The surface this binder covers is made of exposed strand edges and a largely hydrophobic stretch of helix and loop near the start of the target chain. The target is an auto-transporter adhesin head GIN domain-containing protein from Acetobacteraceae.

Target sequence: MEIGAVPIPLPRARPWRHRLLVIAASGLAALPGTAVAQYREVRQGQKGAAQILRIDENGRFNRCAAHITSSAGPLRISWNRDHVYNISTPAVPVNGRLFLRLLDTPAGTFSFDATTNGQRVSARIDTRSMEAVLRIRGRIKLQVGSRNFDYALGNASMQDIIVEVENCTHRAMGHG

The starting design is a 66-residue minibinder with four strands and a helix: MELRVSLQRKEERNGKEVYPAYLYLKEEGEDPILKVSLYLPTKEELKKEAEKKIKEIIEKVLKEAA

Here is the predicted structure of the unmutated complex.
């Protein structure tokens, strides 16, 4: 819950997109050892409805993610430095076991054990399930606990979006 | 272009009480190109670290604008 916000106007860099990427890539000073967390999210581009983000945690590259919004809040699908796929949604009330289900895929319904940190629900996507995810077009539909989520992909397939996430992680790790 | 600084009420993360701040670098009407999230155990530490990050970001933007 926000208690205050202050906008600080700044001059526009020229050419602003290249210089803004330089600013974003420069890194920030490490937090002191007593800090709980620092997250840094840098916009890398767009594919369909998905904003592609590079995410550093505590000064270290962690993952790239596709970030897709709806009125319910963001969906994220990521591929991290250890080549693990993850999907996350807004948090939901928890009554015991928590599942994240992909609904109406071309291969049917898939269910994943999920966890929550109170802000997000997360689930790992295994390789077999990822094959089904890649076939999704148009919309991705999920059920998390008793709550349904529905996200438009725009003019890109899930495969198109995930390729961009993978390319982003490869670049950040120097595999590009 | 603006740097938006958002201070939040304390919250619980992984069983610990923390004070969050978000810094967004963006153009009007666009998604942020950079978001920094800071979580520290006290308001004093949060304000101190947020100030450092704000100065660092502003300096980088001004250097690139020249």
């Amino acid at each position: 819950m926000e208690i205050g916000a202050v906008p600080i106007p700044l001059p526009r860099a020229r050419p602003w997109r290249h210089r803004l990427l330089v600013i974003a890539a420069s890194g920030l000073a490490a937090l002191p050892g007593t800090a709980v967390a620092q997250y840094r999210e840098v916009r890398q581009g767009q594919k369909g409805a998905a904003q592609i983000l590079r995410i550093d945690e505590n000064g270290r590259f962690n993952r790239c993610a596709a970030h897709i919004t709806s009125s319910a809040g963001p969906l994220r699908i990521s591929w991290n430095r250890d080549h693990v796929y993850n999907i996350s949604t807004p948090a939901v009330p928890v009554n015991g076991r928590l599942f994240l289900r992909l609904l109406d895929t071309p291969a049917g319904t898939f269910s994943f054990d999920a966890t929550t940190n109170g802000q997000r629900v997360s689930a790992r996507i295994d390789t077999r399930s990822m094959e089904a995810v890649l076939r999704i077009r148009g919309r991705i539909k999920l059920q998390v606990g008793s709550r349904n989520f529905d996200y438009a992909l725009g003019n890109a397939s899930m495969q198109d979006i995930i390729v961009e996430v993978e390319n982003c992680t490869h670049r950040a790790m120097g595999h590009g | 272009m603006e740097l938006r600084v958002s201070l939040q009420r304390k919250e619980e993360r992984n069983g610990k009480e923390v004070y969050p701040a978000y810094l967004y670098l963006k153009e009007e009407g666009e998604d942020p190109i950079l978001k920094v999230s800071l979580y520290l155990p006290t308001k004093e530490e949060l304000k101190k670290e947020a100030e450092k990050k704000i100065k660092e970001i502003i300096e980088k933007v001004l250097k690139e604008a020249a």

All structures here are predictions, and the changes in binding come from a computer model's assessment of them, not from measurement.

## Round 1: S37Y/K60A/E64R

What happens when S37Y/K60A/E64R alters the binder's fourth strand and helix? Predicted affinity falls sharply. Originally, S37 pairs backbones with target Y39, K60 rests on target S26, and E64 lies against target V22 and I23 while hydrogen-bonding through its backbone to target R19. The variant cannot be placed reliably. Crowding by tyrosine or repulsion from R19 might contribute, but neither is tested separately.

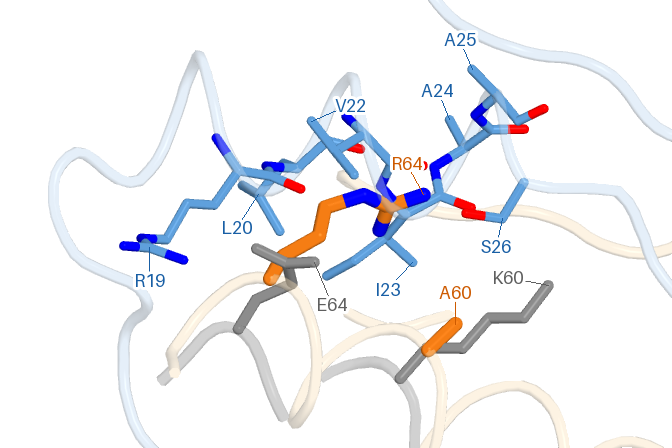
K60A/E64R overlaid on the earlier pose near target R19, V22, I23 and S26, with old side chains gray, new ones orange and target residues blue. In every panel, a dashed line is a polar contact in that particular model; some don't hold up in repeat predictions, and the text doesn't count them.

## Round 2: P32L/L40W

How does the starting design respond to P32L/L40W? It ranks far lower. Loop residue P32 only grazes target R43 and Q51, while L40, on the fourth strand, sits against target A35. Tryptophan may be too bulky there, although the model finds no convincing pose to confirm this.

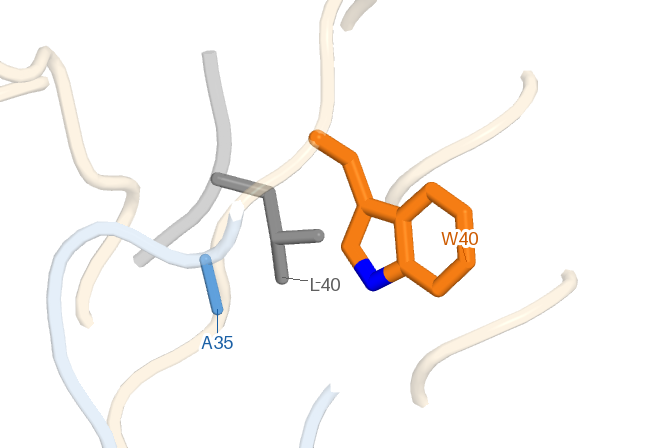
L40W overlaid on the earlier pose beside target A35.

## Round 3: L7A/R9I/E56K

What does L7A/R9I/E56K do? By the model, the design is much less likely to bind. Binder L7 and R9 both lean on target I3, and helix residue E56 meets target L28 and the backbone of A29. Alanine would offer I3 less hydrophobic cover, but the new pose is uncertain and any of the substitutions could be responsible.

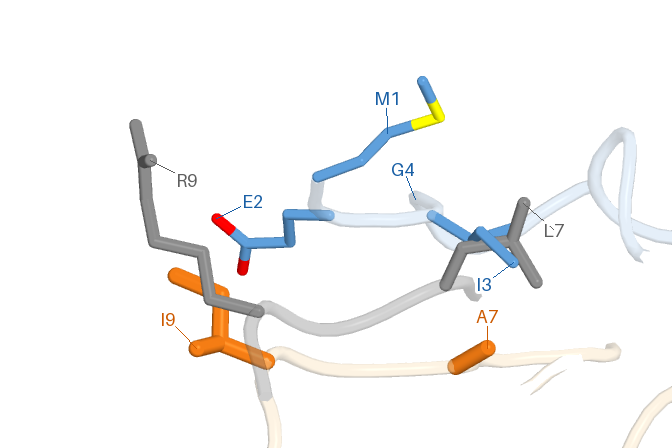
L7A/R9I beside target M1, E2, I3 and G4.

## Round 4: M1I/E2D

Does M1I/E2D, at the start of the first strand, matter? Predicted affinity is far lower. Binder M1 holds target L10 through both backbone pairing and packing, while binder E2 skims target P7 to L10. No dependable pose remains. Isoleucine, branched near the backbone, may fit less easily than flexible methionine, though the shorter aspartate could also matter.

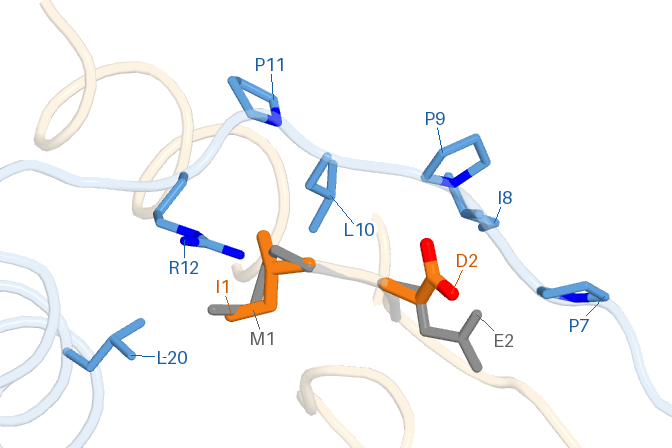
M1I/E2D overlaid on the earlier pose near target P7, I8, P9 and L10.

## Round 5: R9Q/E11D

Where does R9Q/E11D leave the design? It ranks higher than the start. In the loop, Q9 keeps arginine's backbone pairing with target M1 and its packing against target M1 and I3. On the second strand, D11 hydrogen-bonds to target Q119, which E11 hardly reached, and binder R13 now settles against target Y39. The shorter acid may suit that bond better, but the credit belongs to the pair, and both carry forward.

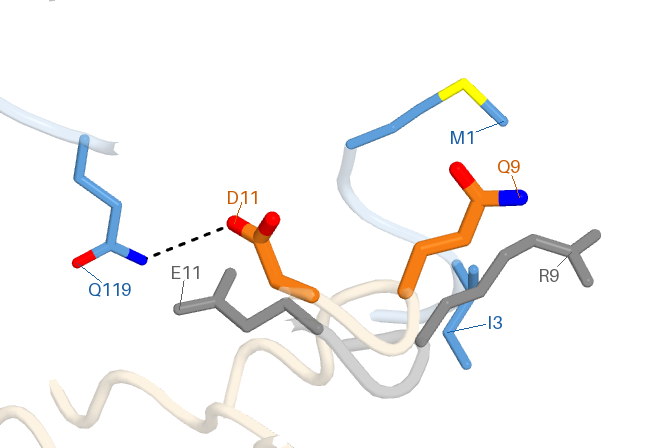
R9Q/E11D with target M1, I3 and Q119.

## Round 6: E27M/K35R

What follows from adding E27M/K35R? The result is far inferior by the score. Loop residue E27 forms a salt bridge with target R12, which neutral methionine cannot make. K35 pairs with and lies against target E41, where arginine would keep the charge but change the shape. Without a trustworthy pose, the cause stays open.

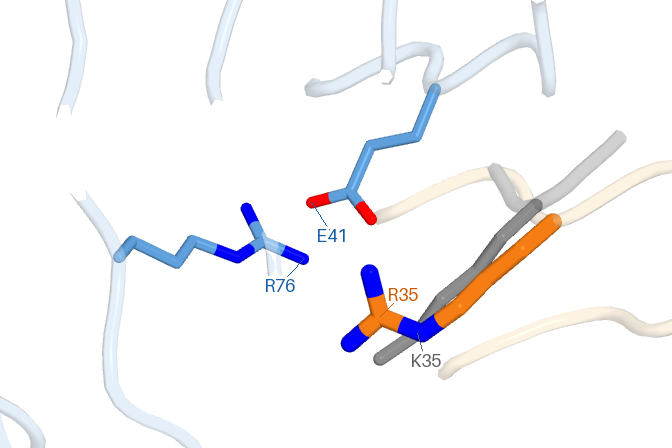
K35R overlaid on the earlier pose near target E41 and R76.

## Round 7: Q8H/E12Y

How does Q8H/E12Y compare with the best design so far? Predicted affinity falls steeply. H8 retains glutamine's hydrogen bond to the backbone of target E2 and adds packing against target M1, while Y12 gives up a faint contact with target N117. Farther away, binder Y39 loses its backbone bond to target V36, and binder L40 leaves target A35. The local contacts do not explain so large a drop.

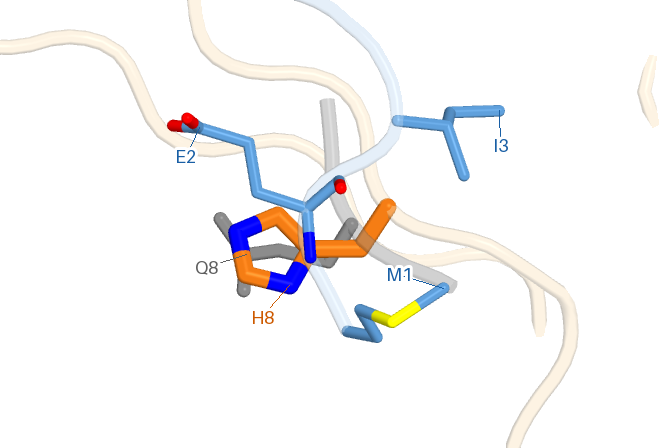
Q8H beside target M1, E2 and I3.

## Round 8: Q8I

And what about Q8I alone? It ranks much lower. Glutamine on this first strand lies against target E2 and hydrogen-bonds to its backbone, whereas the isoleucine variant has no reliable placement. A branched hydrocarbon probably suits this polar spot poorly.

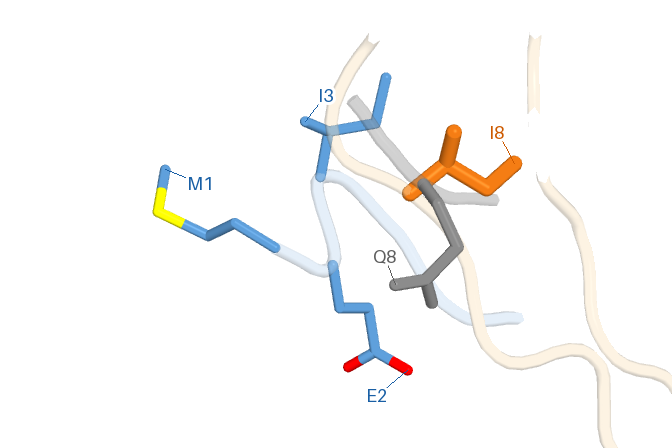
Q8I overlaid on the earlier pose beside target M1, E2 and I3.

## Round 9: L25E

What is the effect of L25E on the third strand? The model judges binding far less likely. L25 only brushes target L10 and I23, yet the pose becomes uncertain without it. A charge may be costly in these hydrophobic surroundings, or may disturb the binder's own fold.

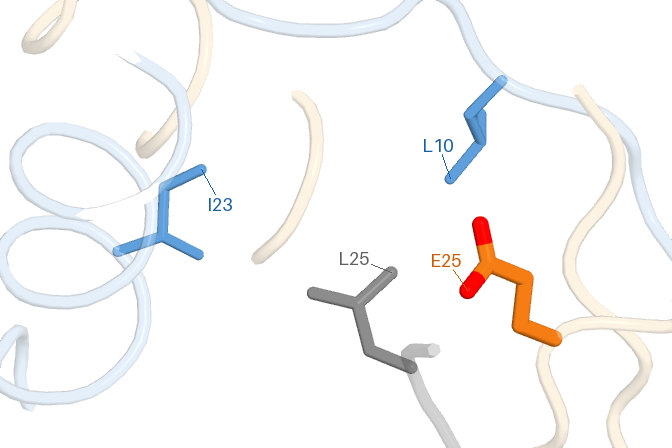
L25E overlaid on the earlier pose near target L10 and I23.

## Round 10: R13T

How does R13T, on the second strand, fare? Predicted affinity is lower. R13 lies against target Y39 and hydrogen-bonds to it, while threonine makes no lasting contact, presumably because it is too short. Binder E56 also loses its packing against target L28.

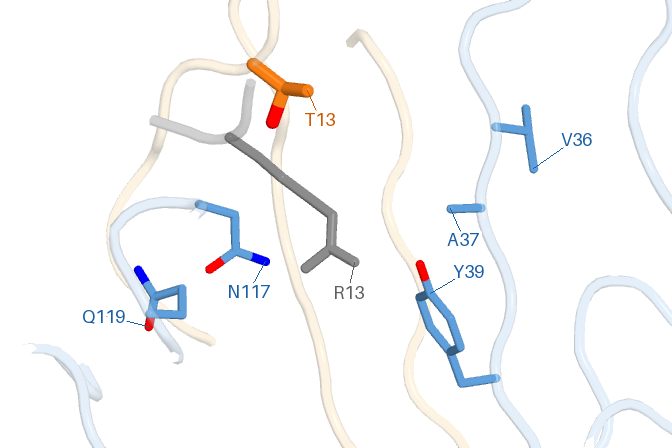
R13T with target V36, A37, Y39, N117 and Q119.

## Round 11: L3K/E30R/E56K

What comes of adding positive charge with L3K/E30R/E56K? The design ranks far lower. L3 pairs with and nestles against target I8, E56 touches target L28, and loop residue E30 has no regular partner. The variant's placement is unresolved. Lysine beside hydrophobic I8 is a plausible cause, but E56K, also present in round 3, cannot be excluded.

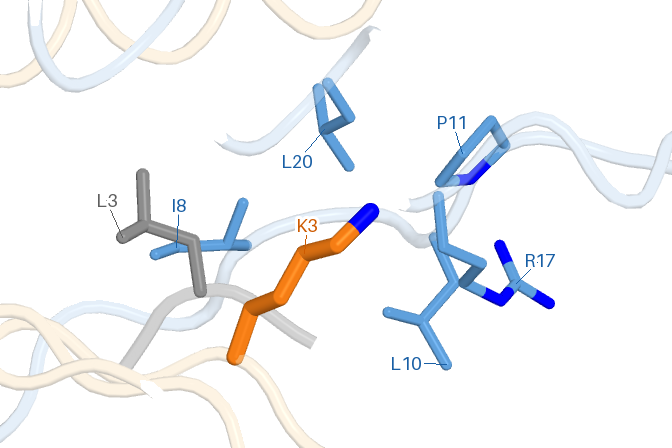
L3K near target I8, L10, P11, R17 and L20.

## Round 12: R13Q/E45P/E64D

Which way does R13Q/E45P/E64D move the prediction? Predicted affinity falls a long way. Q13 loses target Y39, D64 loses target R19, V22 and I23, and P45 drops a slight contact with target T34. Proline may also distort the helix. The binder shifts, gaining contacts with target H18, L10 and L21 while shedding others with L20, L28 and L31, so no single substitution can be blamed.

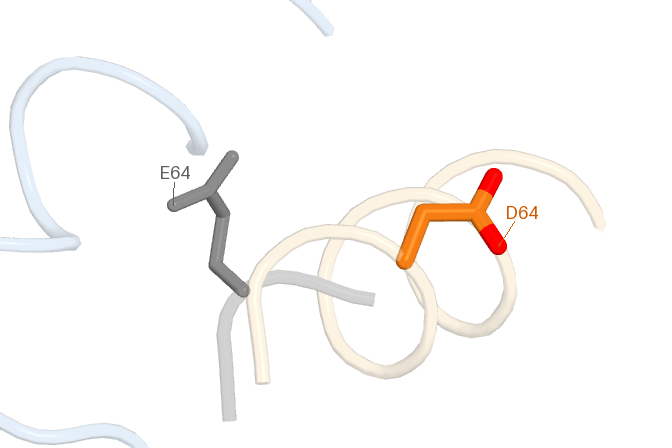
E64D with the old binder overlaid on the new pose and no target residue near enough to draw.

## Round 13: K53T

What does K53T do in the helix? Predicted affinity rises, and the substitution is kept. K53 rests on target L28 and hydrogen-bonds to target Q38 and the backbone of A29, whereas T53 only skims L28 and Q38. Binder E2 gains packing against target P7, but binder D31, E56 and I58 lose packing against target Q51, L28 and I8, respectively. These contacts do not account for the improvement.

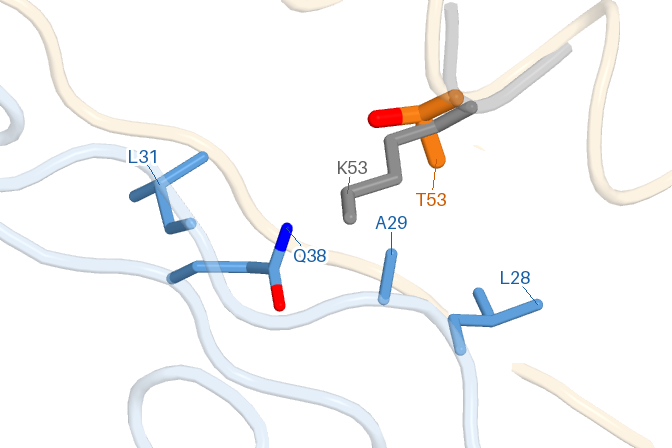
K53T with target L28, A29, L31 and Q38.

## Round 14: E12Q/P32W/A66Y

How does the design with T53 take E12Q/P32W/A66Y? The variant is superior by the score, and all three carry forward. Where P32 scarcely met target R43, W32 lies against target E41 and L53. Q12 stays marginal, and position 66 still has no stable contact. Binder R13 and N14 gain hydrogen bonds to the backbones of target A35 and T34, while losses include binder E27's salt bridge to target R12. Tryptophan's broad ring is a plausible source of the gain, but is never tested alone.

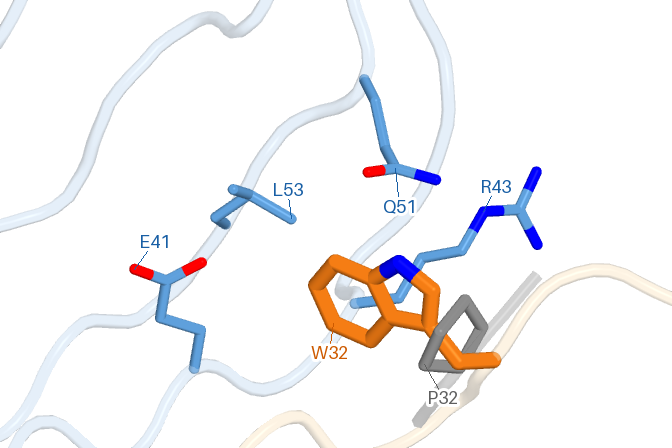
P32W with target E41, R43, Q51 and L53.

## Round 15: L40K

What does L40K change? The design ranks lower, so leucine stays. L40 now sits against target L28, while lysine merely grazes target V36. Binder E49 also trades packing against L28 for a hydrogen bond to target Q38. Together with round 2, this suggests a preference for a medium-sized hydrophobic side chain.

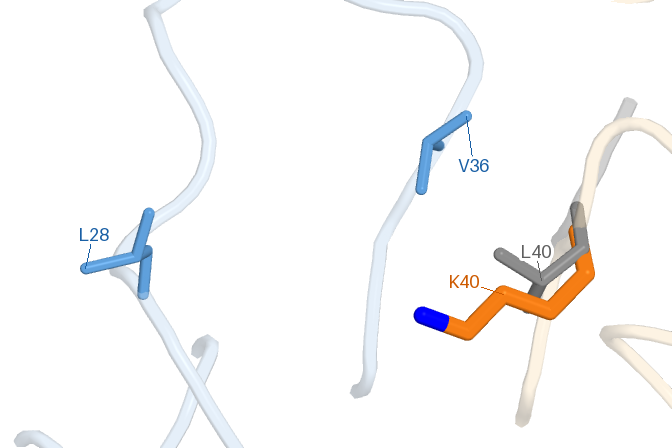
L40K with target L28 and V36.

## What this target wants

The best design overall comes from round 14, carries R9Q/E11D/E12Q/P32W/K53T/A66Y, and ranks far higher than the start, with a confidently predicted interface.

Final sequence: MELRVSLQQKDQRNGKEVYPAYLYLKEEGEDWILKVSLYLPTKEELKKEAEKTIKEIIEKVLKEAY

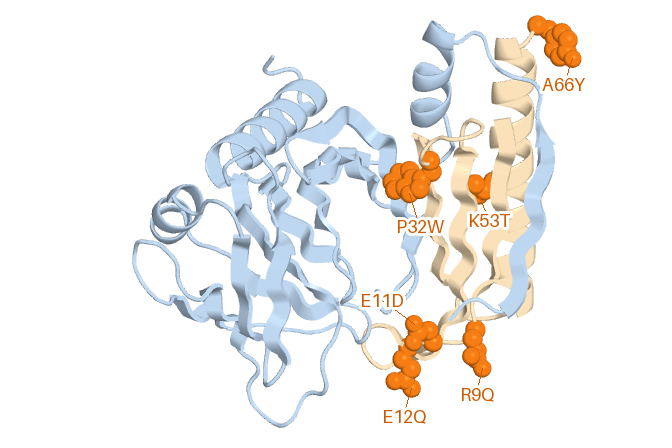
The final complex, with the target pale blue, the binder pale orange and side chains that differ from the start as orange spheres.

The predictions favor a binder that pairs backbones with the target's strand edges: odd-numbered binder positions 1 to 9 follow target L10 back to M1, and those from 33 to 39 follow target R43 back to A37. Hydrophobic binder residues M1, L3 and L7 cover target L10, I8 and I3, while helix residues I58, V61, L62 and A65 gather around target L10 and P11.

Single substitutions give the clearest preferences in the binder: glutamine at 8 beside target E2, a long arginine at 13 reaching target Y39, leucines at 25 and 40, and threonine over lysine at 53. Aspartate at 11 and a large aromatic at 32 are favored only as parts of combinations. The predictions argue against acid at 25, lysine at 40, isoleucine at 8 and shortening 13, and against assuming that a residue with little target contact is free to change.